# Editing a minibinder against a Rap1a immunity protein

The target is a protein containing a Rap1a immunity protein domain, and the sequence used here may be just one domain of it. The binding site is largely helical, with small glycines lying among aromatic and greasy side chains.

Target sequence: MKTWMAVGVVLAALQASGMVFADDGGDGVKFVKSCKGLLRYWDGKPSETDYDAGAMGYCVGVVHGVRGTLQILGGELKDDRLRVCLPDDYIEQAGVRAVVKYLDEHPEKLTSLVVSVTMLALRSSYPCK

The binder is a 63-residue miniprotein with two main helices.

Starting sequence: MKKIKLTPKEKKELIKIAKKALDILLEELKKDRKDGGFGKYVLKGIYSGYKDVVNFFLELLES

The predicted pose of the binder on its target:
């Protein structure tokens, strides 16, 4: 009983927090810029536009969260839409690079939700046979 | 987004697994932070990204 009540409160709080429309989460242009800045930082080549540490954190948080969730759910659901097949040498930098590549190749997706685009990007770079 | 057709039992179990998976991922990020990860502002960004991932997948699984 207490566990169900606690889970319900957590879910409601997470849902309400995710509904902030004026924040930074829905702008695909800002997202890809932040991911590019993060990649330059990892490559040792930062620029002045790369100093938005919060935006870079958001980029890796989304990519890491989506990747980990797809691995767990893909194993449980057996749904082709949720499956990714990562190589043994995968690191999260590669996932962020896949997101940047996908959005560069599909600029029409810049108006889509960044979580769903991240799913599409990882699916595009790491398909299962 | 096309809905996933699940039995009520499958839906309940997958929601539980998804919540567990997201908790595990958050704990992994906290460990990386302790080992000389990003600064305070980066950590707020990471948490915000995780929040949006959690909301997206919970809506997908509960729809």
């Amino acid at each position: 009983m207490k566990t169900w009540m606690a889970v319900g409160v957590v879910l409601a709080a997470l849902q309400a927090s995710g509904m902030v429309f004026a924040d930074d989460g829905g702008d695909g242009v800002k997202f890809v810029k932040s991911c590019k800045g993060l990649l330059r930082y990892w490559d040792g080549k930062p620029s002045e536009t790369d100093y938005d540490a919060g935006a870079m954190g958001y980029c890796v948080g989304v990519v890491h969260g989506v990747r980990g969730t797809l691995q767990i759910l893909g194993g449980e659901l057996k749904d082709d839409r949720l499956r990714v097949c990562l190589p043994d040498d995968y690191i999260e930098q590669a996932g962020v690079r896949a997101v940047v590549k996908y959005l560069d190749e599909h600029p029409e997706k810049l108006t889509s939700l960044v979580v769903s685009v991240t799913m599409l990007a990882l699916r595009s770079s790491y398909p299962c046979k | 987004m096309k809905k996933i057709k699940l039995t009520p039992k499958e839906k309940k179990e997958l929601i539980k697994i998804a919540k567990k998976a997201l908790d595990i991922l958050l704990e992994e990020l906290k460990k990386d932070r302790k080992d000389g990860g990003f600064g305070k502002y980066v950590l707020k960004g990471i948490y915000s990204g995780y929040k949006d991932v959690v909301n997206f997948f919970l809506e997908l699984l509960e729809s």

At the outset, the binder's second helix runs along the target from A53 to L73 and also meets target V115, S116 and M119. Its first helix touches target I72, E76 and L77.

Every structure and binding outcome here is computed, and none has been measured. In each step, a script edits the best design so far, called the incumbent, and the result is compared with it.

## 1. What does Y41→D do?

Binder Y41, in the second helix, only grazes target A53 and G54. With aspartate there, the design ranks better and becomes the incumbent.

The pose shifts, but D41 grazes the same residues, so its contacts don't explain the gain. The large ring was apparently contributing little.

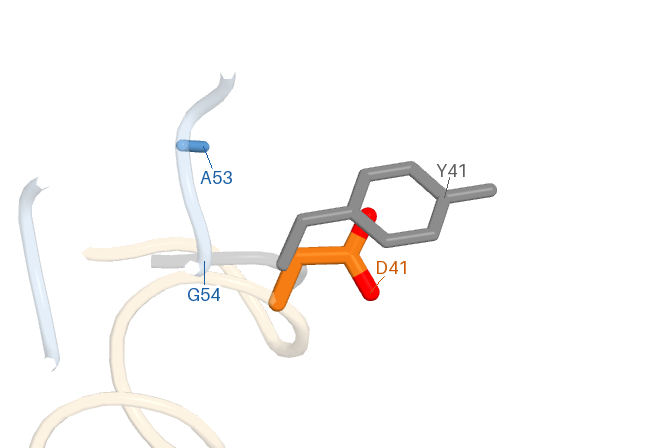
Y41→D beside target A53 and G54, with the old side chain in gray, the new one in orange and target residues in blue. Each close-up shows one of several predicted models, with close polar atoms joined by dashes; the description keeps to bonds found in a majority of the models.

## 2. How does D52→Y fare?

Binder D52, also in the second helix, rests against target Y58 and hydrogen bonds to it. Predicted affinity is about the same after the edit, and the incumbent stays.

In a shifted pose, the tyrosine leaves Y58 for target V114 and V115. The new hydrophobic packing may roughly repay the lost hydrogen bond.

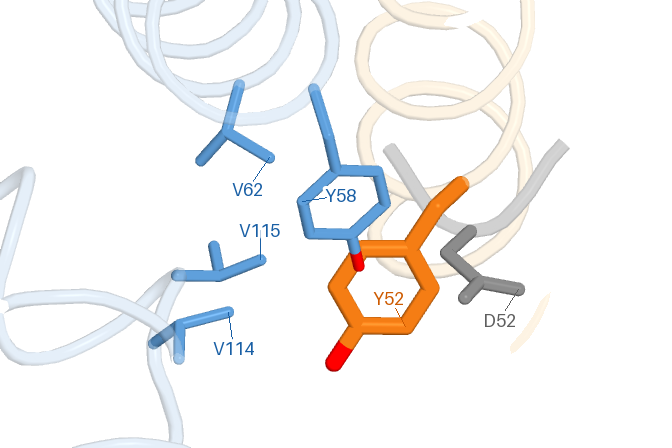
D52→Y with target Y58, V62, V114 and V115, the old binder overlaid on the new pose.

## 3. Does L26→I matter?

Binder L26 sits in the first helix without any lasting target contact. The edited design ranks about level with the incumbent and is not kept.

Isoleucine makes no steady contact either. Although the pose moves, exchanging similar side chains away from the interface seems to matter little.

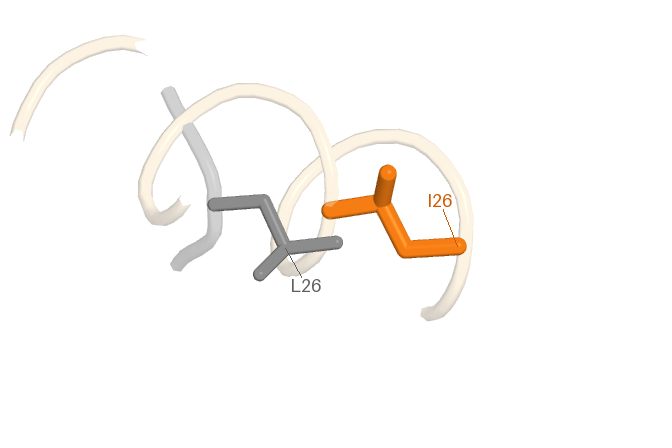
L26→I with the old binder overlaid on the new pose and no target residue near enough to draw.

## 4. What happens with I46→E?

Binder I46, in the second helix, lies against target G57 and V60. Predicted affinity increases with glutamate, and the edit is carried forward.

E46 packs against target V60 and G61, makes a backbone-to-backbone hydrogen bond with G57, and hydrogen bonds to H64. Glutamate's unbranched stem can lie along a shallow surface while its tip reaches a polar partner, which may be the advantage. The pose also shifts, bringing binder L6 and E10 against the target's L73 to L77 stretch.

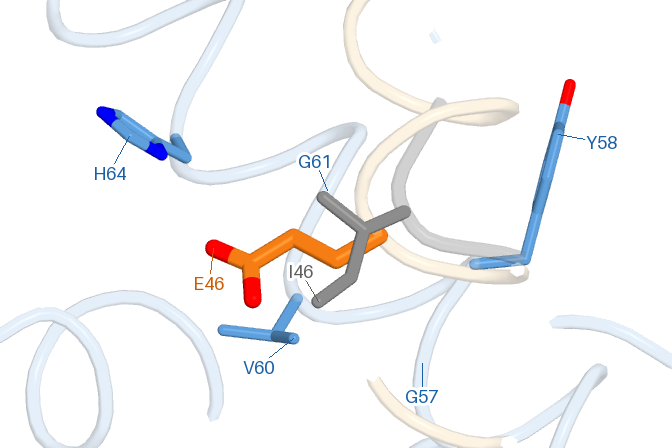
I46→E with target G57, Y58, V60, G61 and H64.

## 5. What comes of F38→L?

Binder F38, near the start of the second helix, nestles against target Y41, A53 and M56. With leucine, predicted binding is weaker, so phenylalanine stays.

L38 merely brushes target Y41 and A53 and no longer reaches M56. Both side chains are hydrophobic, so the pocket probably favors the ring's size and flat shape.

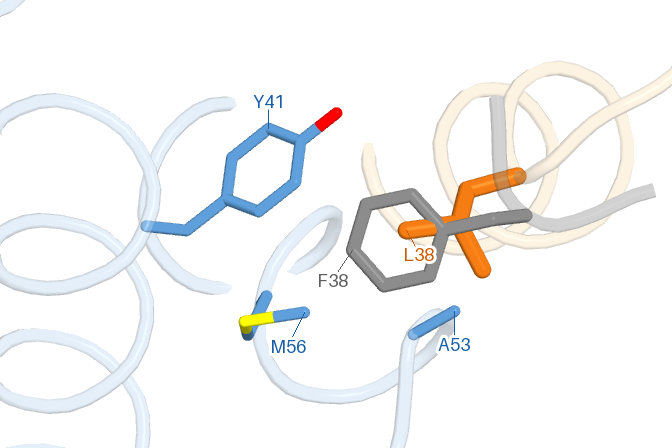
F38→L with target Y41, A53 and M56.

## 6. What about G37→K?

Binder G37 lies in the loop between the helices and has no regular partner on the target. The lysine version ranks worse and is dropped.

K37 finds no partner either, but the pose shifts and binder I4, L6 and E10 lose contacts. Glycine allows backbone angles that other residues resist, so it may help this turn position the helices.

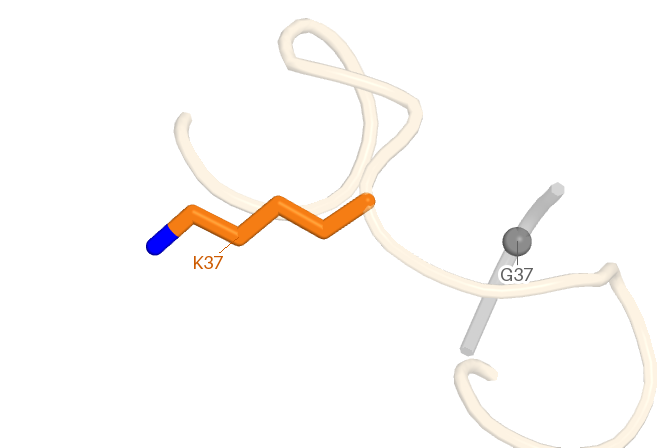
G37→K with the old binder overlaid on the new pose and no target residue within drawing range.

## 7. How does A21→Y play out?

Binder A21, in the first helix, makes no steady contact with the target. Tyrosine is expected to enhance affinity, and this design takes over as incumbent.

Y21 packs against target H64, while the shifted pose moves binder E10 from target E76 toward L73. The long aromatic side chain likely spans a gap that alanine cannot.

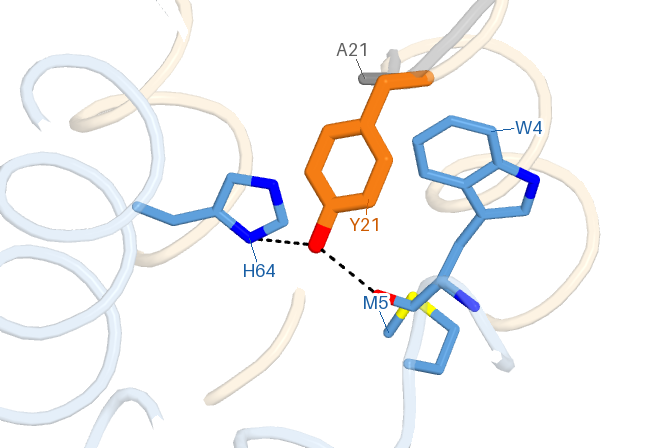
A21→Y with target W4, M5 and H64, the old binder overlaid on the new pose.

## 8. What is the effect of A18→L?

Binder A18, a helical turn before Y21, is likewise out of regular contact. Predicted affinity is lower with leucine, and the incumbent holds.

L18 only skims target T69, and binder E10 loses target L73 as the pose moves. In this setting, the extra bulk may disturb the fit without adding useful packing.

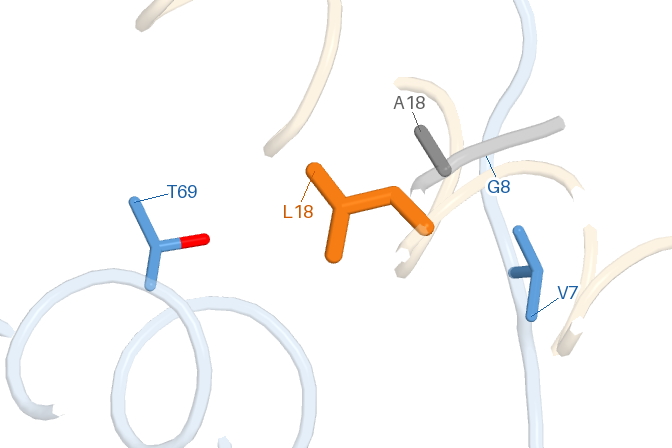
A18→L with target V7, G8 and T69.

## 9. What do L6→A + A18→L + V42→A do together?

Binder L6, in the N-terminal loop, packs against target L73. A18 has no steady contact, and V42, in the second helix, rests on target A53. The combination ranks better, and all three edits are kept.

A6 now touches target L77, L18 settles against T69 and I72, and A42 still meets A53. In the new pose, binder M1 and K3 engage target R81, while binder Y21 slips off H64.

No single edit can take the credit. Since A18→L ranked worse alone, its effect may depend on the other two, perhaps because the smaller side chains let the binder reseat.

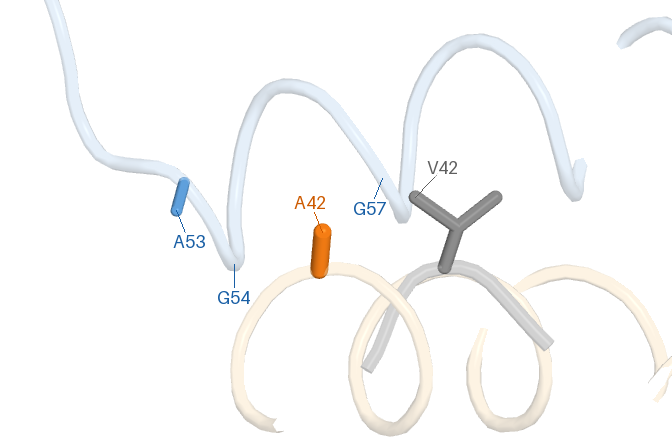
V42→A with target A53, G54 and G57, the old binder overlaid on the new pose.

## 10. Where does E10→L lead?

Binder E10, early in the first helix, leans on target L77. Predicted binding is stronger with leucine, giving a new incumbent.

L10 contacts target L73, E76 and L77. The pose adjusts so that binder L14 and I17 meet target I72, though some N-terminal backbone hydrogen bonds are lost. Leucine plausibly suits this greasy patch better, and it removes a negative charge near target E76.

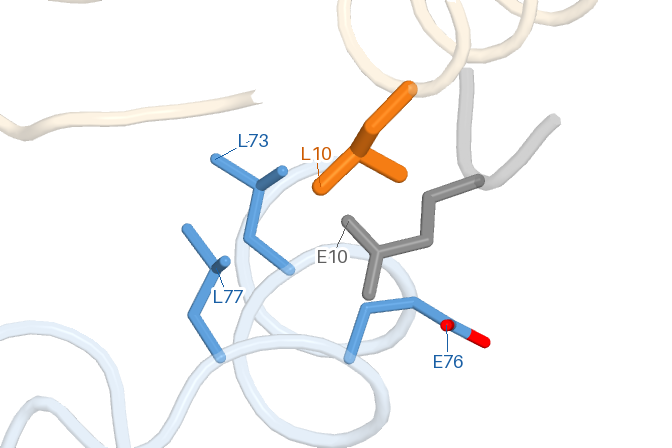
E10→L with target L73, E76 and L77.

## 11. What does M1→V change?

Binder M1, at the tip of the N-terminal loop, touches target M119. Predicted affinity decreases with valine, so methionine remains.

V1 keeps M119 and adds target R81, but the pose shifts, parting binder I4 from target L82 and binder L10 from target L73 and E76. Those losses may outweigh the local gain.

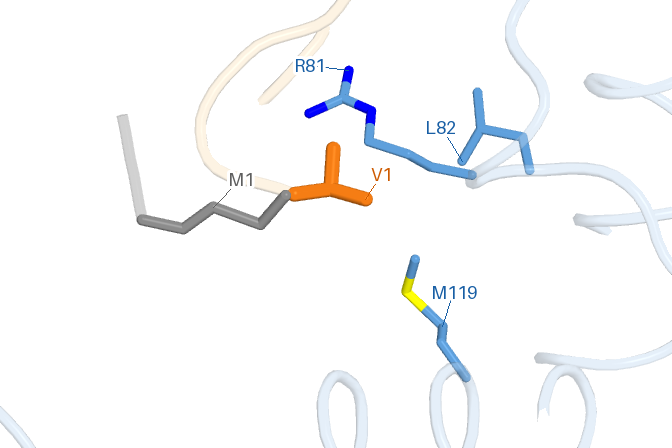
M1→V with target R81, L82 and M119, the old binder overlaid on the new pose.

## 12. Does V54→L make a difference?

Binder V54, in the second helix, touched target L14 in the starting design but has no steady contact in the incumbent. The leucine variant ranks better and is adopted.

L54 has no steady contact either, though binder I4 gains target D79 in a shifted pose. The contacts offer little explanation. Leucine favors helices more than valine does and might steady the binder itself.

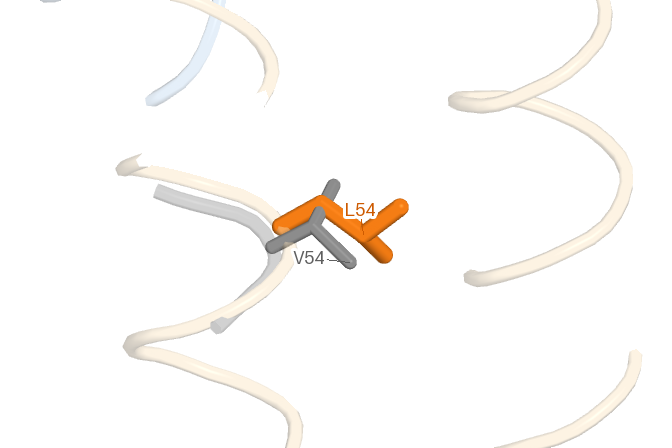
V54→L, with no target residue close enough to draw.

## 13. How does E46→Q compare?

Binder E46 now lies over target G57, V60 and G61 and retains its backbone hydrogen bond to G57, though not its bond to H64. Glutamine is expected to reduce affinity and is set aside.

Q46 keeps the backbone bond but loses G61, and binder L14 loses target I72 and L73. Because the two side chains are so alike in shape, the charge may matter, although no salt bridge is evident.

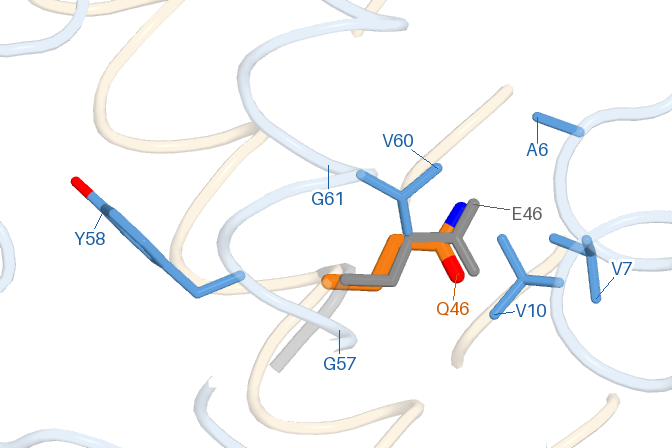
E46→Q with nearby target residues including G57, Y58, V60 and G61.

## 14. What follows from V53→Y?

Binder V53, in the second helix, fits among target V62, G65, V66 and V115. With tyrosine, predicted affinity is far lower, and valine stays.

Y53 gives up V62 and hydrogen bonds to target T69. The pose shifts, and binder I4, L10 and L14 all lose contacts. The hollow over target G65 is probably too tight for the ring, a cost the hydrogen bond does not cover.

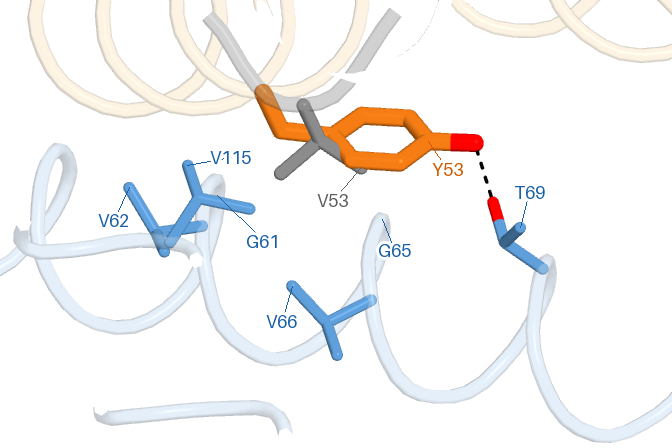
V53→Y with target G61, V62, G65, V66, T69 and V115.

## 15. What does E46→I do in this setting?

This edit restores the starting residue at binder position 46, where glutamate covers target G57, V60 and G61. The design ranks worse, so E46 is retained.

I46 touches target W4, G57 and V60, but lacks both the G61 contact and the backbone hydrogen bond. The result agrees with step 4. Of the three residues tried here, only glutamate packs against G61, which may be part of its edge.

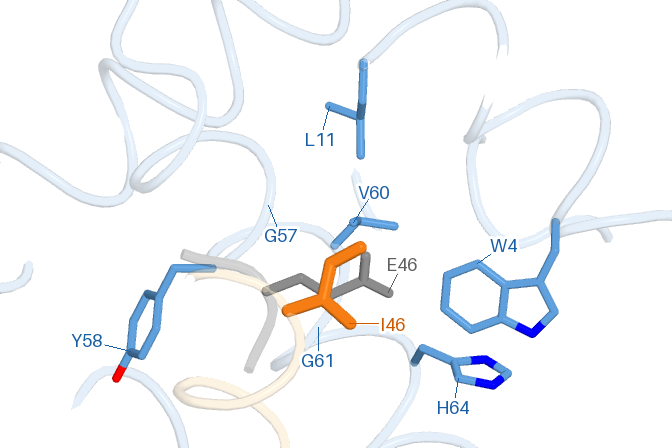
E46→I with nearby target residues including W4, G57, V60, G61 and H64.

## 16. How does A6→H turn out?

Binder A6, in the N-terminal loop, is now only in glancing contact with target L77. Histidine gives weaker predicted binding and is not kept.

H6 is just as marginal against L77, while binder I4 loses target D79 and binder L61 loses target L73. The larger, polar ring may unsettle nearby packing while adding none of its own.

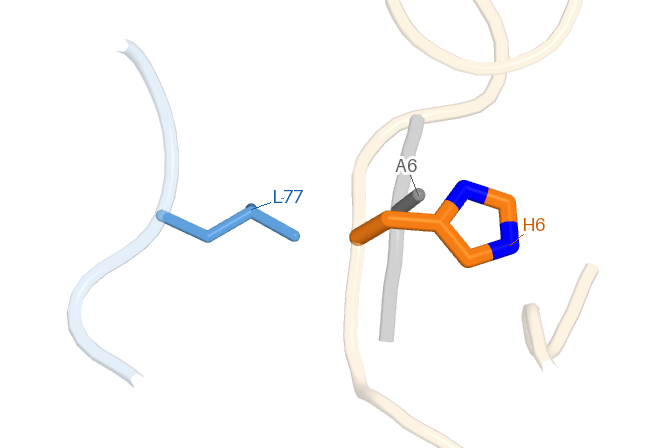
A6→H beside target L77.

## 17. What results from Y50→N?

Binder Y50, in the second helix, lies against target H64 and G65. The asparagine variant ranks far worse, leaving the incumbent in place.

N50 hydrogen bonds to target H64 and the backbone of G65, and its own backbone bonds to that of G61. However, the pose shifts and binder I4 loses target D79, R81 and L82. These polar bonds seem a poor substitute for a flat ring covering the surface.

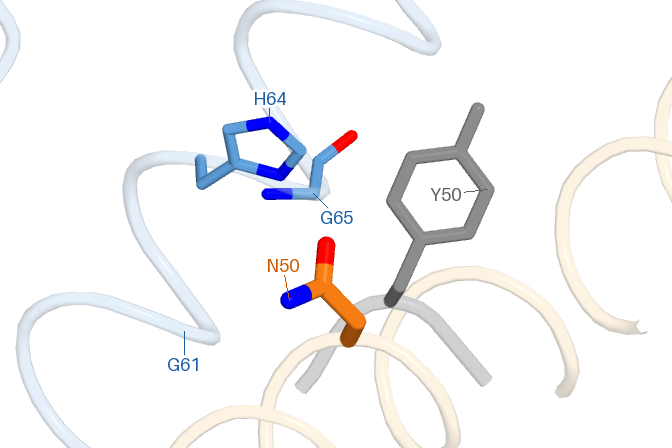
Y50→N with target G61, H64 and G65, the old binder overlaid on the new pose.

## 18. And what of Y50→W?

Here a larger aromatic replaces the binder tyrosine that rests on target H64 and G65. Predicted affinity decreases sharply, and tyrosine stays.

W50 keeps G65 but loses H64, and binder E46 and F38 also lose contacts as the pose moves. With both asparagine and tryptophan faring so poorly, the site appears to need tyrosine's particular size and shape.

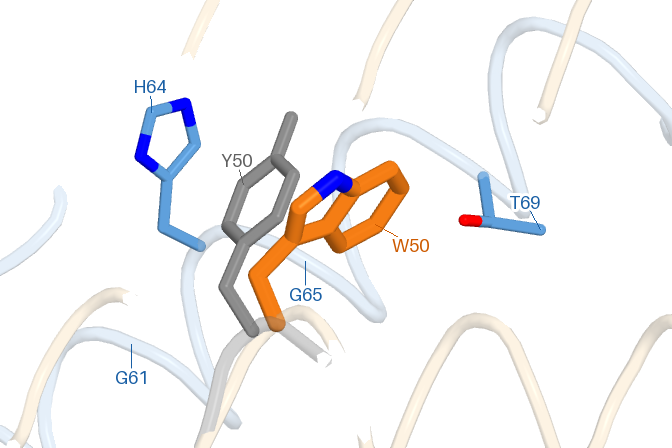
Y50→W with target G61, H64, G65 and T69.

## The resulting design

The best design overall comes from step 12 and carries L6→A + E10→L + A18→L + A21→Y + Y41→D + V42→A + I46→E + V54→L. It ranks far better than the start, and its interface is predicted with confidence.

Final sequence: MKKIKATPKLKKELIKILKKYLDILLEELKKDRKDGGFGKDALKGEYSGYKDVLNFFLELLES

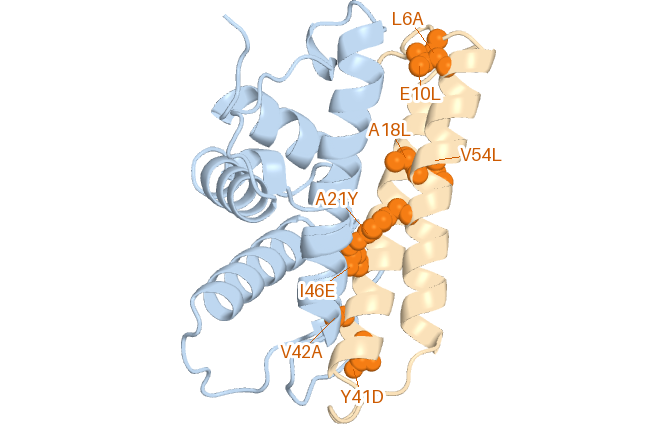
The final complex, with the target in pale blue, the binder in pale orange and side chains that differ from the start as orange spheres.

## What this target wants

The predictions favor a binder helix fitted closely over target G57, G61 and G65. That means glutamate at binder position 46, tyrosine at 50 and a compact valine at 53, with phenylalanine at 38 filling the pocket by target Y41, A53 and M56. Binder D52 hydrogen bonds to target Y58, though tyrosine does about as well. Binder F56 and F57 pack around target M119 but were never varied.

On the first helix, the predictions favor leucine at 10 against target L73 and L77, and tyrosine at 21 against target H64. Binder L14 and I17 extend the hydrophobic face across target I72. The models also prefer methionine at binder position 1, aspartate at 41 and leucine at 54, for less evident reasons.

The changes to avoid, by these predictions, are a bulky ring at binder position 53, a much smaller or larger residue at 50, leucine at 38, glutamine or isoleucine at 46, and loop substitutions such as lysine at 37 or histidine at 6. Around the target's glycines, a close fit appears to count for more than added hydrogen bonds.